Mutating an antibody Fv against the rice protein Os08g0218700

The target is the uncharacterized protein Os08g0218700/LOC_Os08g12160 from Oryza sativa subsp. japonica, or possibly one domain of it.

Target sequence: AKEEKPVVVLPPAAAPGEAPSADAAAFVRSCCDTALQADRDGSSFCYYHLLPYAAFFEGNQVKVAEVAATILSTNLWVYVDQLRKVQGGAGKGDPNLNACVDDFSVAAGENITREALQSLGRLAAAGNGKRSKEDLENAQKWIKGVEKPYNGGIGKASGCEIGYLFTYSDDLPAQKTLGYTFDTASSLINHIKL

Starting binder: VH: EVQLVQSGAEVKKPGASVKVSCKASGYTFTSYYIHWVRQAPGQGLEWIGWINPSGGSTYYNEKFQGRATLTADTSTSTAYLELSSLRSEDTAVYYCARHRYGFYWYFDLWGQGTLVTVSS VL: DIVMTQSPDSLAVSLGERATINCKSSQSVLYSEYNKNWLAWYQQKPGQPPKLLIYWASTRESGVPDRFSGSGSGTDFTLTISSLQAEDVAVYYCQQYYSYPTFGQGTKVEIK

Numbering runs sequentially along each chain. Binder residues are marked VH or VL; all others belong to the target. The site is mostly helical, spanning Arg40 to His49 and Ile162 to Asp183, along with Tyr150, Asn151 and the loop leading to Glu161. At the start, VH CDR1 and CDR2 gather around Glu161 to Tyr164, VH CDR3 lays aromatic rings against Tyr150, Phe166 and Tyr180, and VL meets Asp41 and Lys176.

Every structure and every effect on binding described here comes from computation rather than experiment.

Step 1. Is the binder predicted to bind worse with VH tyrosine 33 to glutamine, VH tyrosine 59 to leucine, VH tryptophan 105 to asparagine, VL tyrosine 31 to phenylalanine and VL lysine 36 to methionine? Result: Yes, far worse, and the start remains the running best. The original rings touch Glu161, Gly163, Tyr164, Phe166 and Lys176, among others, and VL Lys36 forms a salt bridge with Asp41. The variant cannot be placed reliably on the target, so its contacts are unknown. Losing aromatic surface and polar partners together is a plausible cause, but no single mutation can be blamed.

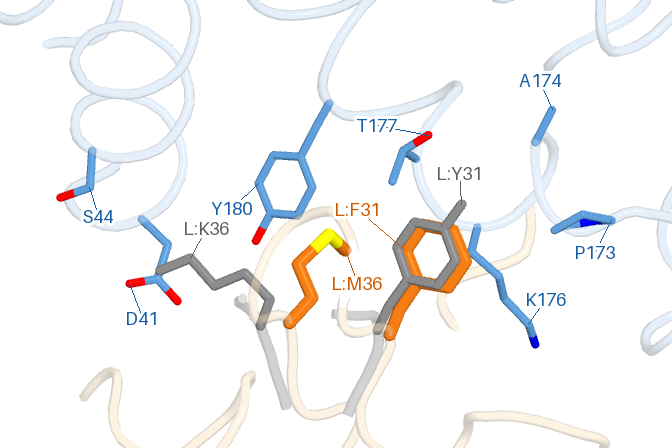
VL tyrosine 31 to phenylalanine and lysine 36 to methionine, with old side chains gray, new ones orange, and target residues, including Asp41, Pro173 and Lys176, blue. Each close-up shows one of several predicted models, with close polar atoms joined by dashes; some don't hold up in repeat predictions, and the text doesn't count them.

Step 2. Do VH arginine 100 to proline, VH glycine 102 to histidine, VH leucine 109 to serine, VL glutamine 27 to lysine and VL tryptophan 38 to tyrosine weaken or strengthen the modelled association? Result: They strengthen it slightly, and all five carry forward. In CDR3, where VH Gly102 only grazes the target, histidine rests against Tyr150 and Asn151 and hydrogen-bonds to the latter. VL Lys27 creates a salt bridge with Asp170, and VL Tyr38 keeps the contact with Lys176 while adding a hydrogen bond to its backbone. VH positions 100 and 109 make no lasting contact before or after. The gain belongs to the group.

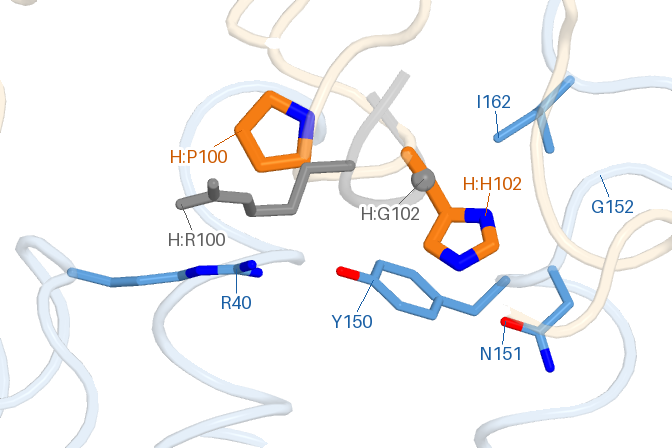
VH glycine 102 to histidine and arginine 100 to proline, with target Arg40, Tyr150, Asn151 and Ile162.

Step 3. In which direction does VH tyrosine 101 to histidine shift predicted affinity? Result: Upward, making this the running best. The CDR3 tyrosine lies against Asp183, whereas histidine only brushes Asp39 and Asp183. A smaller ring that can carry positive charge may suit this acidic patch, though the contacts alone do not explain the gain.

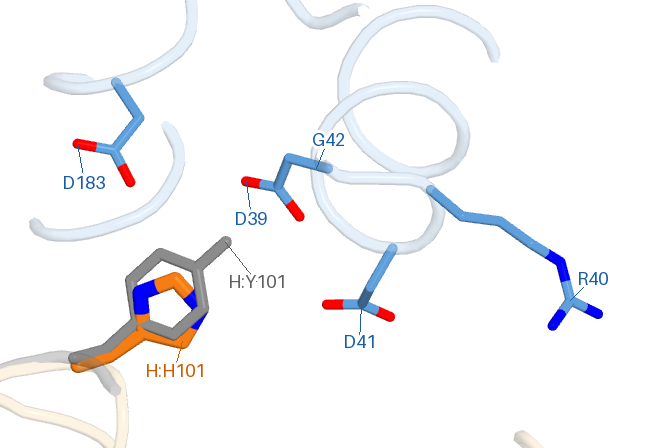
VH tyrosine 101 to histidine, with target Asp39, Asp41 and Asp183.

Step 4. Is the VH histidine 102 to isoleucine variant expected to bind worse? Result: No, about equally, so the running best stands. Isoleucine keeps the contact with Tyr150 but exchanges Asn151 for Ile162. The added hydrophobic packing may offset the lost hydrogen bond.

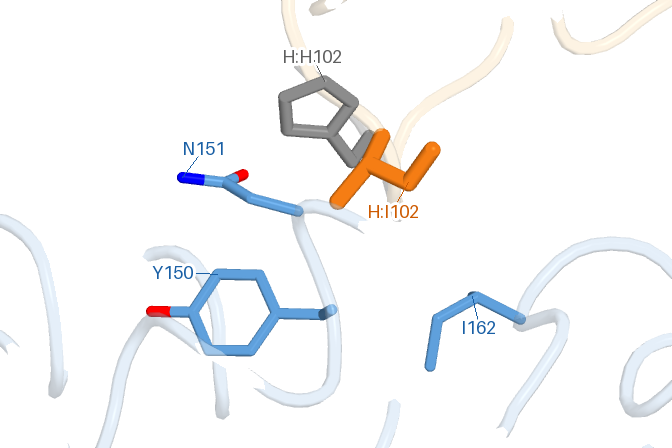
VH histidine 102 to isoleucine, with target Tyr150, Asn151 and Ile162.

Step 5. Does VH histidine 102 to phenylalanine weaken or strengthen the computed association? Result: It weakens it and is set aside. Phenylalanine still lies against Tyr150 and Asn151, but it cannot make the hydrogen bond and gains no packing with Ile162, which may leave the loss unpaid. The VL Tyr98 backbone also loses a hydrogen bond to Ser169.

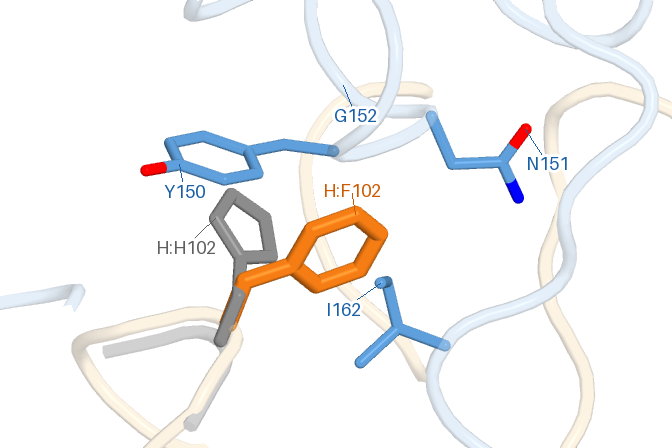
VH histidine 102 to phenylalanine, with target Tyr150, Asn151, Gly152 and Ile162.

Step 6. Which way does VH histidine 102 to valine move predicted affinity? Result: Probably downward, and histidine stays. Like isoleucine, valine touches Tyr150 and Ile162 and gives up the Asn151 bond; being smaller, it may recover less through packing. Elsewhere, new hydrogen bonds to the target backbone accompany the loss of one between VL Tyr100 and Thr167.

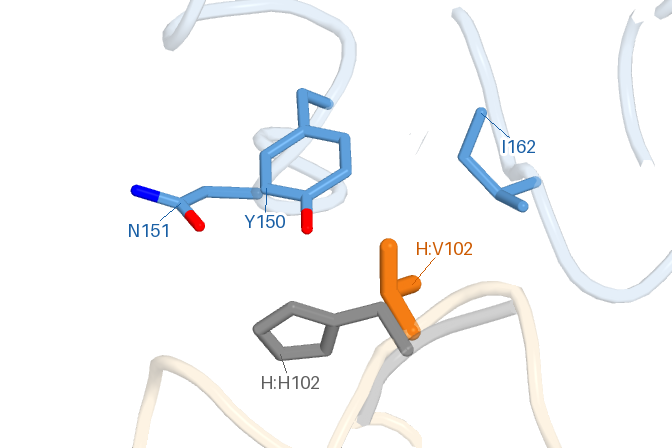
VH histidine 102 to valine, with target Tyr150, Asn151 and Ile162.

Step 7. Is the VH histidine 102 to leucine variant predicted to bind worse? Result: Yes, worse, so it is dropped. Leucine also trades the Asn151 bond for contact with Ile162 while keeping Tyr150. Isoleucine has the same partners without the penalty, which suggests that side-chain shape matters here as well as hydrophobicity.

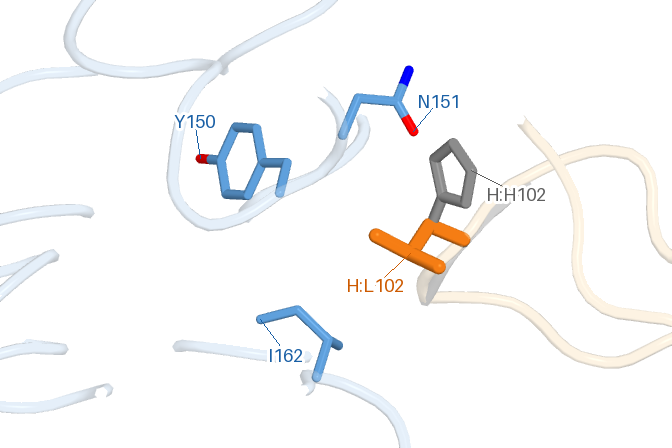
VH histidine 102 to leucine, with target Tyr150, Asn151 and Ile162.

Step 8. Do VH proline 100 to serine, VH histidine 101 to threonine and VL glutamate 33 to tyrosine weaken or strengthen the modelled association? Result: They weaken it, and none is kept. VH position 100 and VL position 33 have no stable target contact in either form. The faint contacts of VH position 101 move from Asp39 and Asp183 to Tyr150 and Asn151, while the unchanged VH His102 loses its hold on that pair. A rearranged CDR3 loop may be responsible.

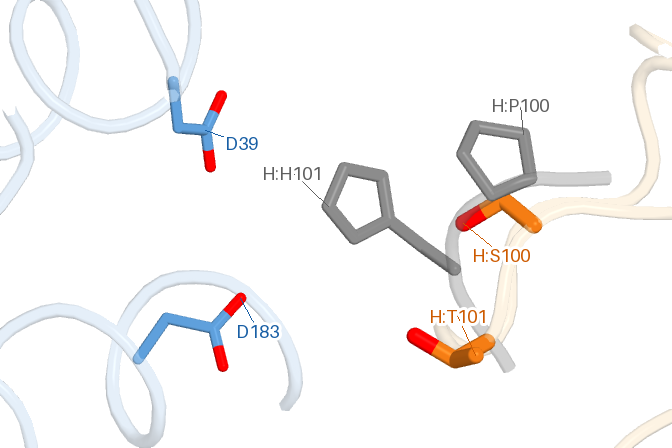
VH histidine 101 to threonine and proline 100 to serine, with target Asp39 and Asp183.

Step 9. In which direction does VH serine 57 to asparagine shift expected affinity? Result: Slightly upward, and the mutation joins the running best. This CDR2 position keeps its hydrogen bond and packing with Glu161 and now also touches Tyr164. The longer amide seems to reach the ring without giving up the acid.

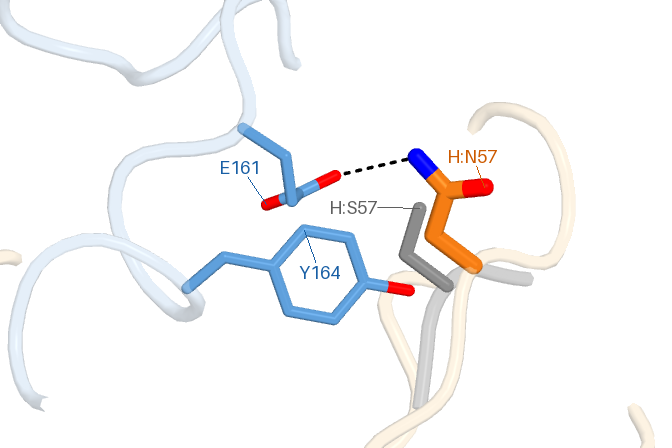
VH serine 57 to asparagine, with target Glu161 and Tyr164.

Step 10. Is predicted binding worse with VH serine 54 to asparagine, VH glycine 55 to serine and VH histidine 102 to isoleucine? Result: No, about equal, leaving the running best unchanged. VH position 54 moves its hydrogen bond from the backbone of Gly155 to that of Ile154. VH Ser55 bonds to Gly155 and Glu161 where glycine has no stable partner. VH Ile102 loses Asn151 but lies against Tyr150, Ile154 and Ile162. Added contacts need not improve a design.

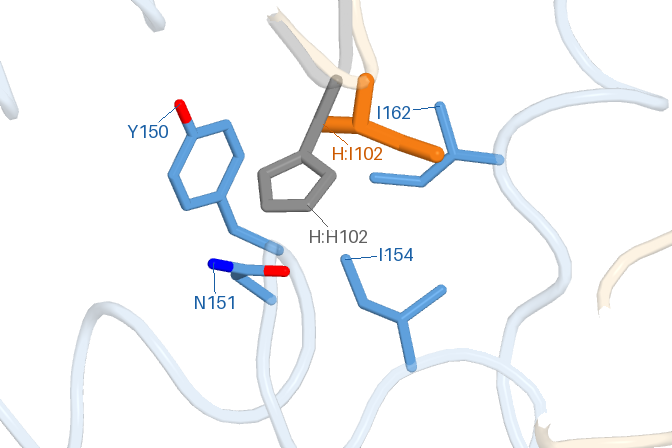
VH histidine 102 to isoleucine, with target Tyr150, Asn151, Ile154 and Ile162.

Step 11. With VH Asn57 in place, does VH histidine 102 to isoleucine alone weaken or strengthen the computed association? Result: It does neither and is not kept. Isoleucine leaves Tyr150 and Asn151 for Ile162. Meanwhile VH His101 gains contact with Tyr180, and VL Lys36 loses its salt bridge with Asp41. Gains and losses appear to balance.

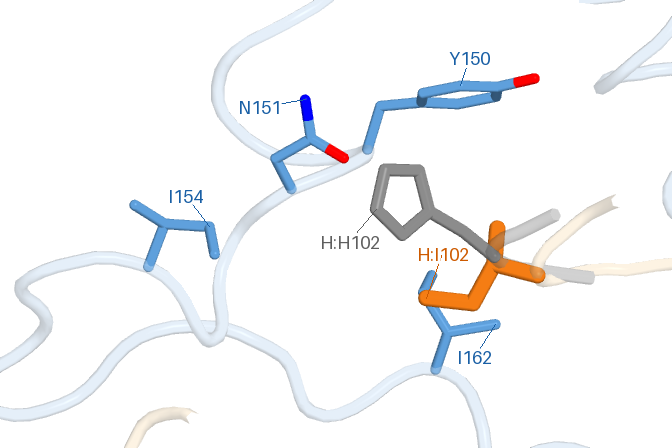
VH histidine 102 to isoleucine, shown beside target Tyr150, Asn151, Ile154 and Ile162.

Step 12. Which way do VH proline 100 to serine, VH histidine 102 to isoleucine and VL serine 99 to lysine move predicted affinity? Result: Neither way to any clear degree, so the running best stands. VH position 100 still makes no lasting contact, and VH Ile102 swaps Tyr150 and Asn151 for Ile154 and Ile162. VL Ser99 skims Phe166 and Ser169, whereas lysine forms a salt bridge with Asp170. That may add little because VL Lys27 already pairs with this acid.

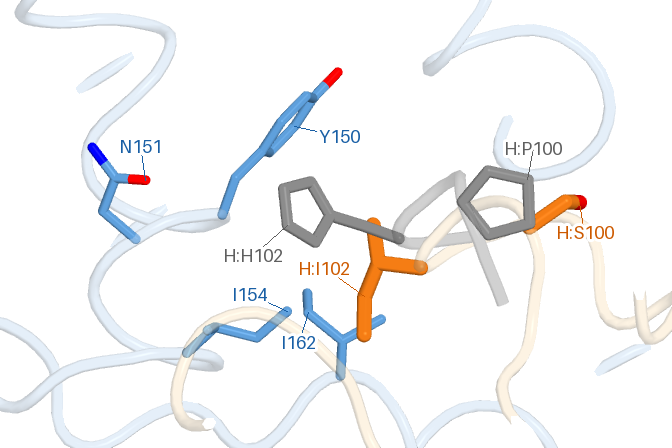
VH histidine 102 to isoleucine and proline 100 to serine, with target Tyr150, Asn151, Ile154 and Ile162.

Step 13. Is the binder expected to bind worse with VL tyrosine 31 to isoleucine and VL tryptophan 56 to arginine? Result: No, better, and both carry forward. In CDR1, VL Ile31 keeps the contact with Lys176 but releases Pro173 and Thr177. In CDR2, VL Trp56 touches and hydrogen-bonds to Asp41 and Tyr180; arginine instead forms a salt bridge with Asp41, as VL Lys36 loses its own. VH His101 also gains a hydrogen bond to Asp39. A better fit to this acidic patch is plausible, but neither mutation is tested alone.

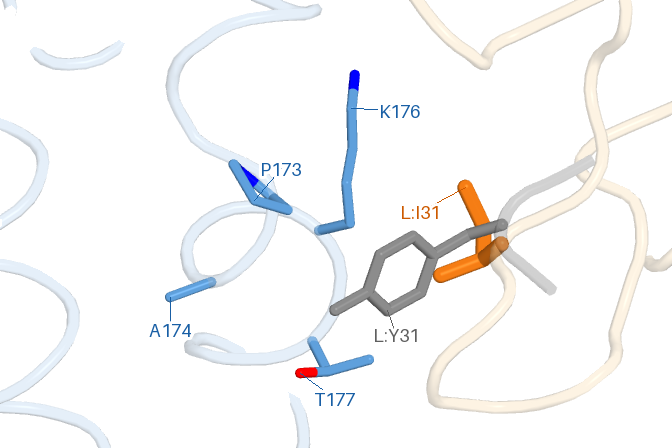
VL tyrosine 31 to isoleucine, with target Pro173, Ala174, Lys176 and Thr177.

Step 14. Do VL lysine 27 to arginine and VL serine 62 to tryptophan weaken or strengthen the modelled association? Result: They do neither, and the running best is unchanged. Arginine preserves the salt bridge with Asp170, suggesting that either positive side chain serves. Tryptophan turns a glancing contact with Arg40 into packing, with no evident net benefit.

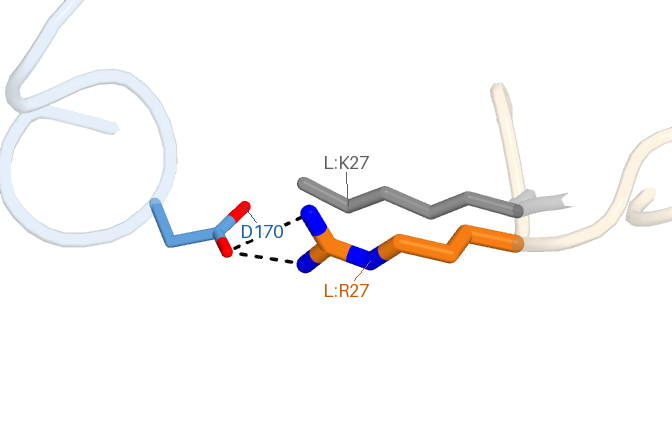
VL lysine 27 to arginine, with target Asp170.

The overall best is the design from step 13, predicted to bind far better than the start, with a confidently modelled interface. It combines the mutations of steps 2, 3, 9 and 13.

Final binder: VH: EVQLVQSGAEVKKPGASVKVSCKASGYTFTSYYIHWVRQAPGQGLEWIGWINPSGGNTYYNEKFQGRATLTADTSTSTAYLELSSLRSEDTAVYYCARHPHHFYWYFDSWGQGTLVTVSS VL: DIVMTQSPDSLAVSLGERATINCKSSKSVLISEYNKNYLAWYQQKPGQPPKLLIYRASTRESGVPDRFSGSGSGTDFTLTISSLQAEDVAVYYCQQYYSYPTFGQGTKVEIK

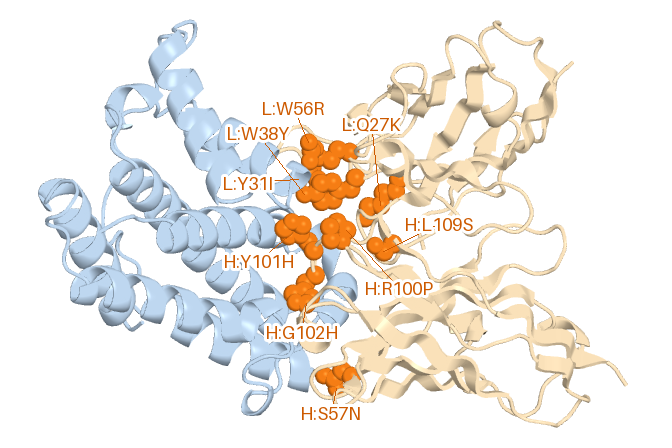
The whole final complex, with the target pale blue, the binder pale orange and side chains that differ from the start as orange spheres.

What does this target want? The predictions favor an aromatic core: VH Tyr33, Trp50 and Tyr59 around target Glu161 to Tyr164, and VH Phe103, Tyr104 and Trp105 against target Tyr150, Tyr180 and Phe166, respectively. VL Tyr34, Tyr38, Tyr98 and Tyr100 extend that surface. Around it, they favor positive or hydrogen-bonding partners for the target's acids: VL Arg56 for Asp41 (introduced with VL Ile31, which rests on Lys176), lysine or arginine at VL 27 for Asp170, VH His101 for Asp39 and Asp183, and VH Asn57 for Glu161.

At VH 102, they favor histidine or isoleucine over phenylalanine, leucine and probably valine. They argue against stripping several interface rings at once, or altering VH CDR3 so that VH position 102 loses its target contacts.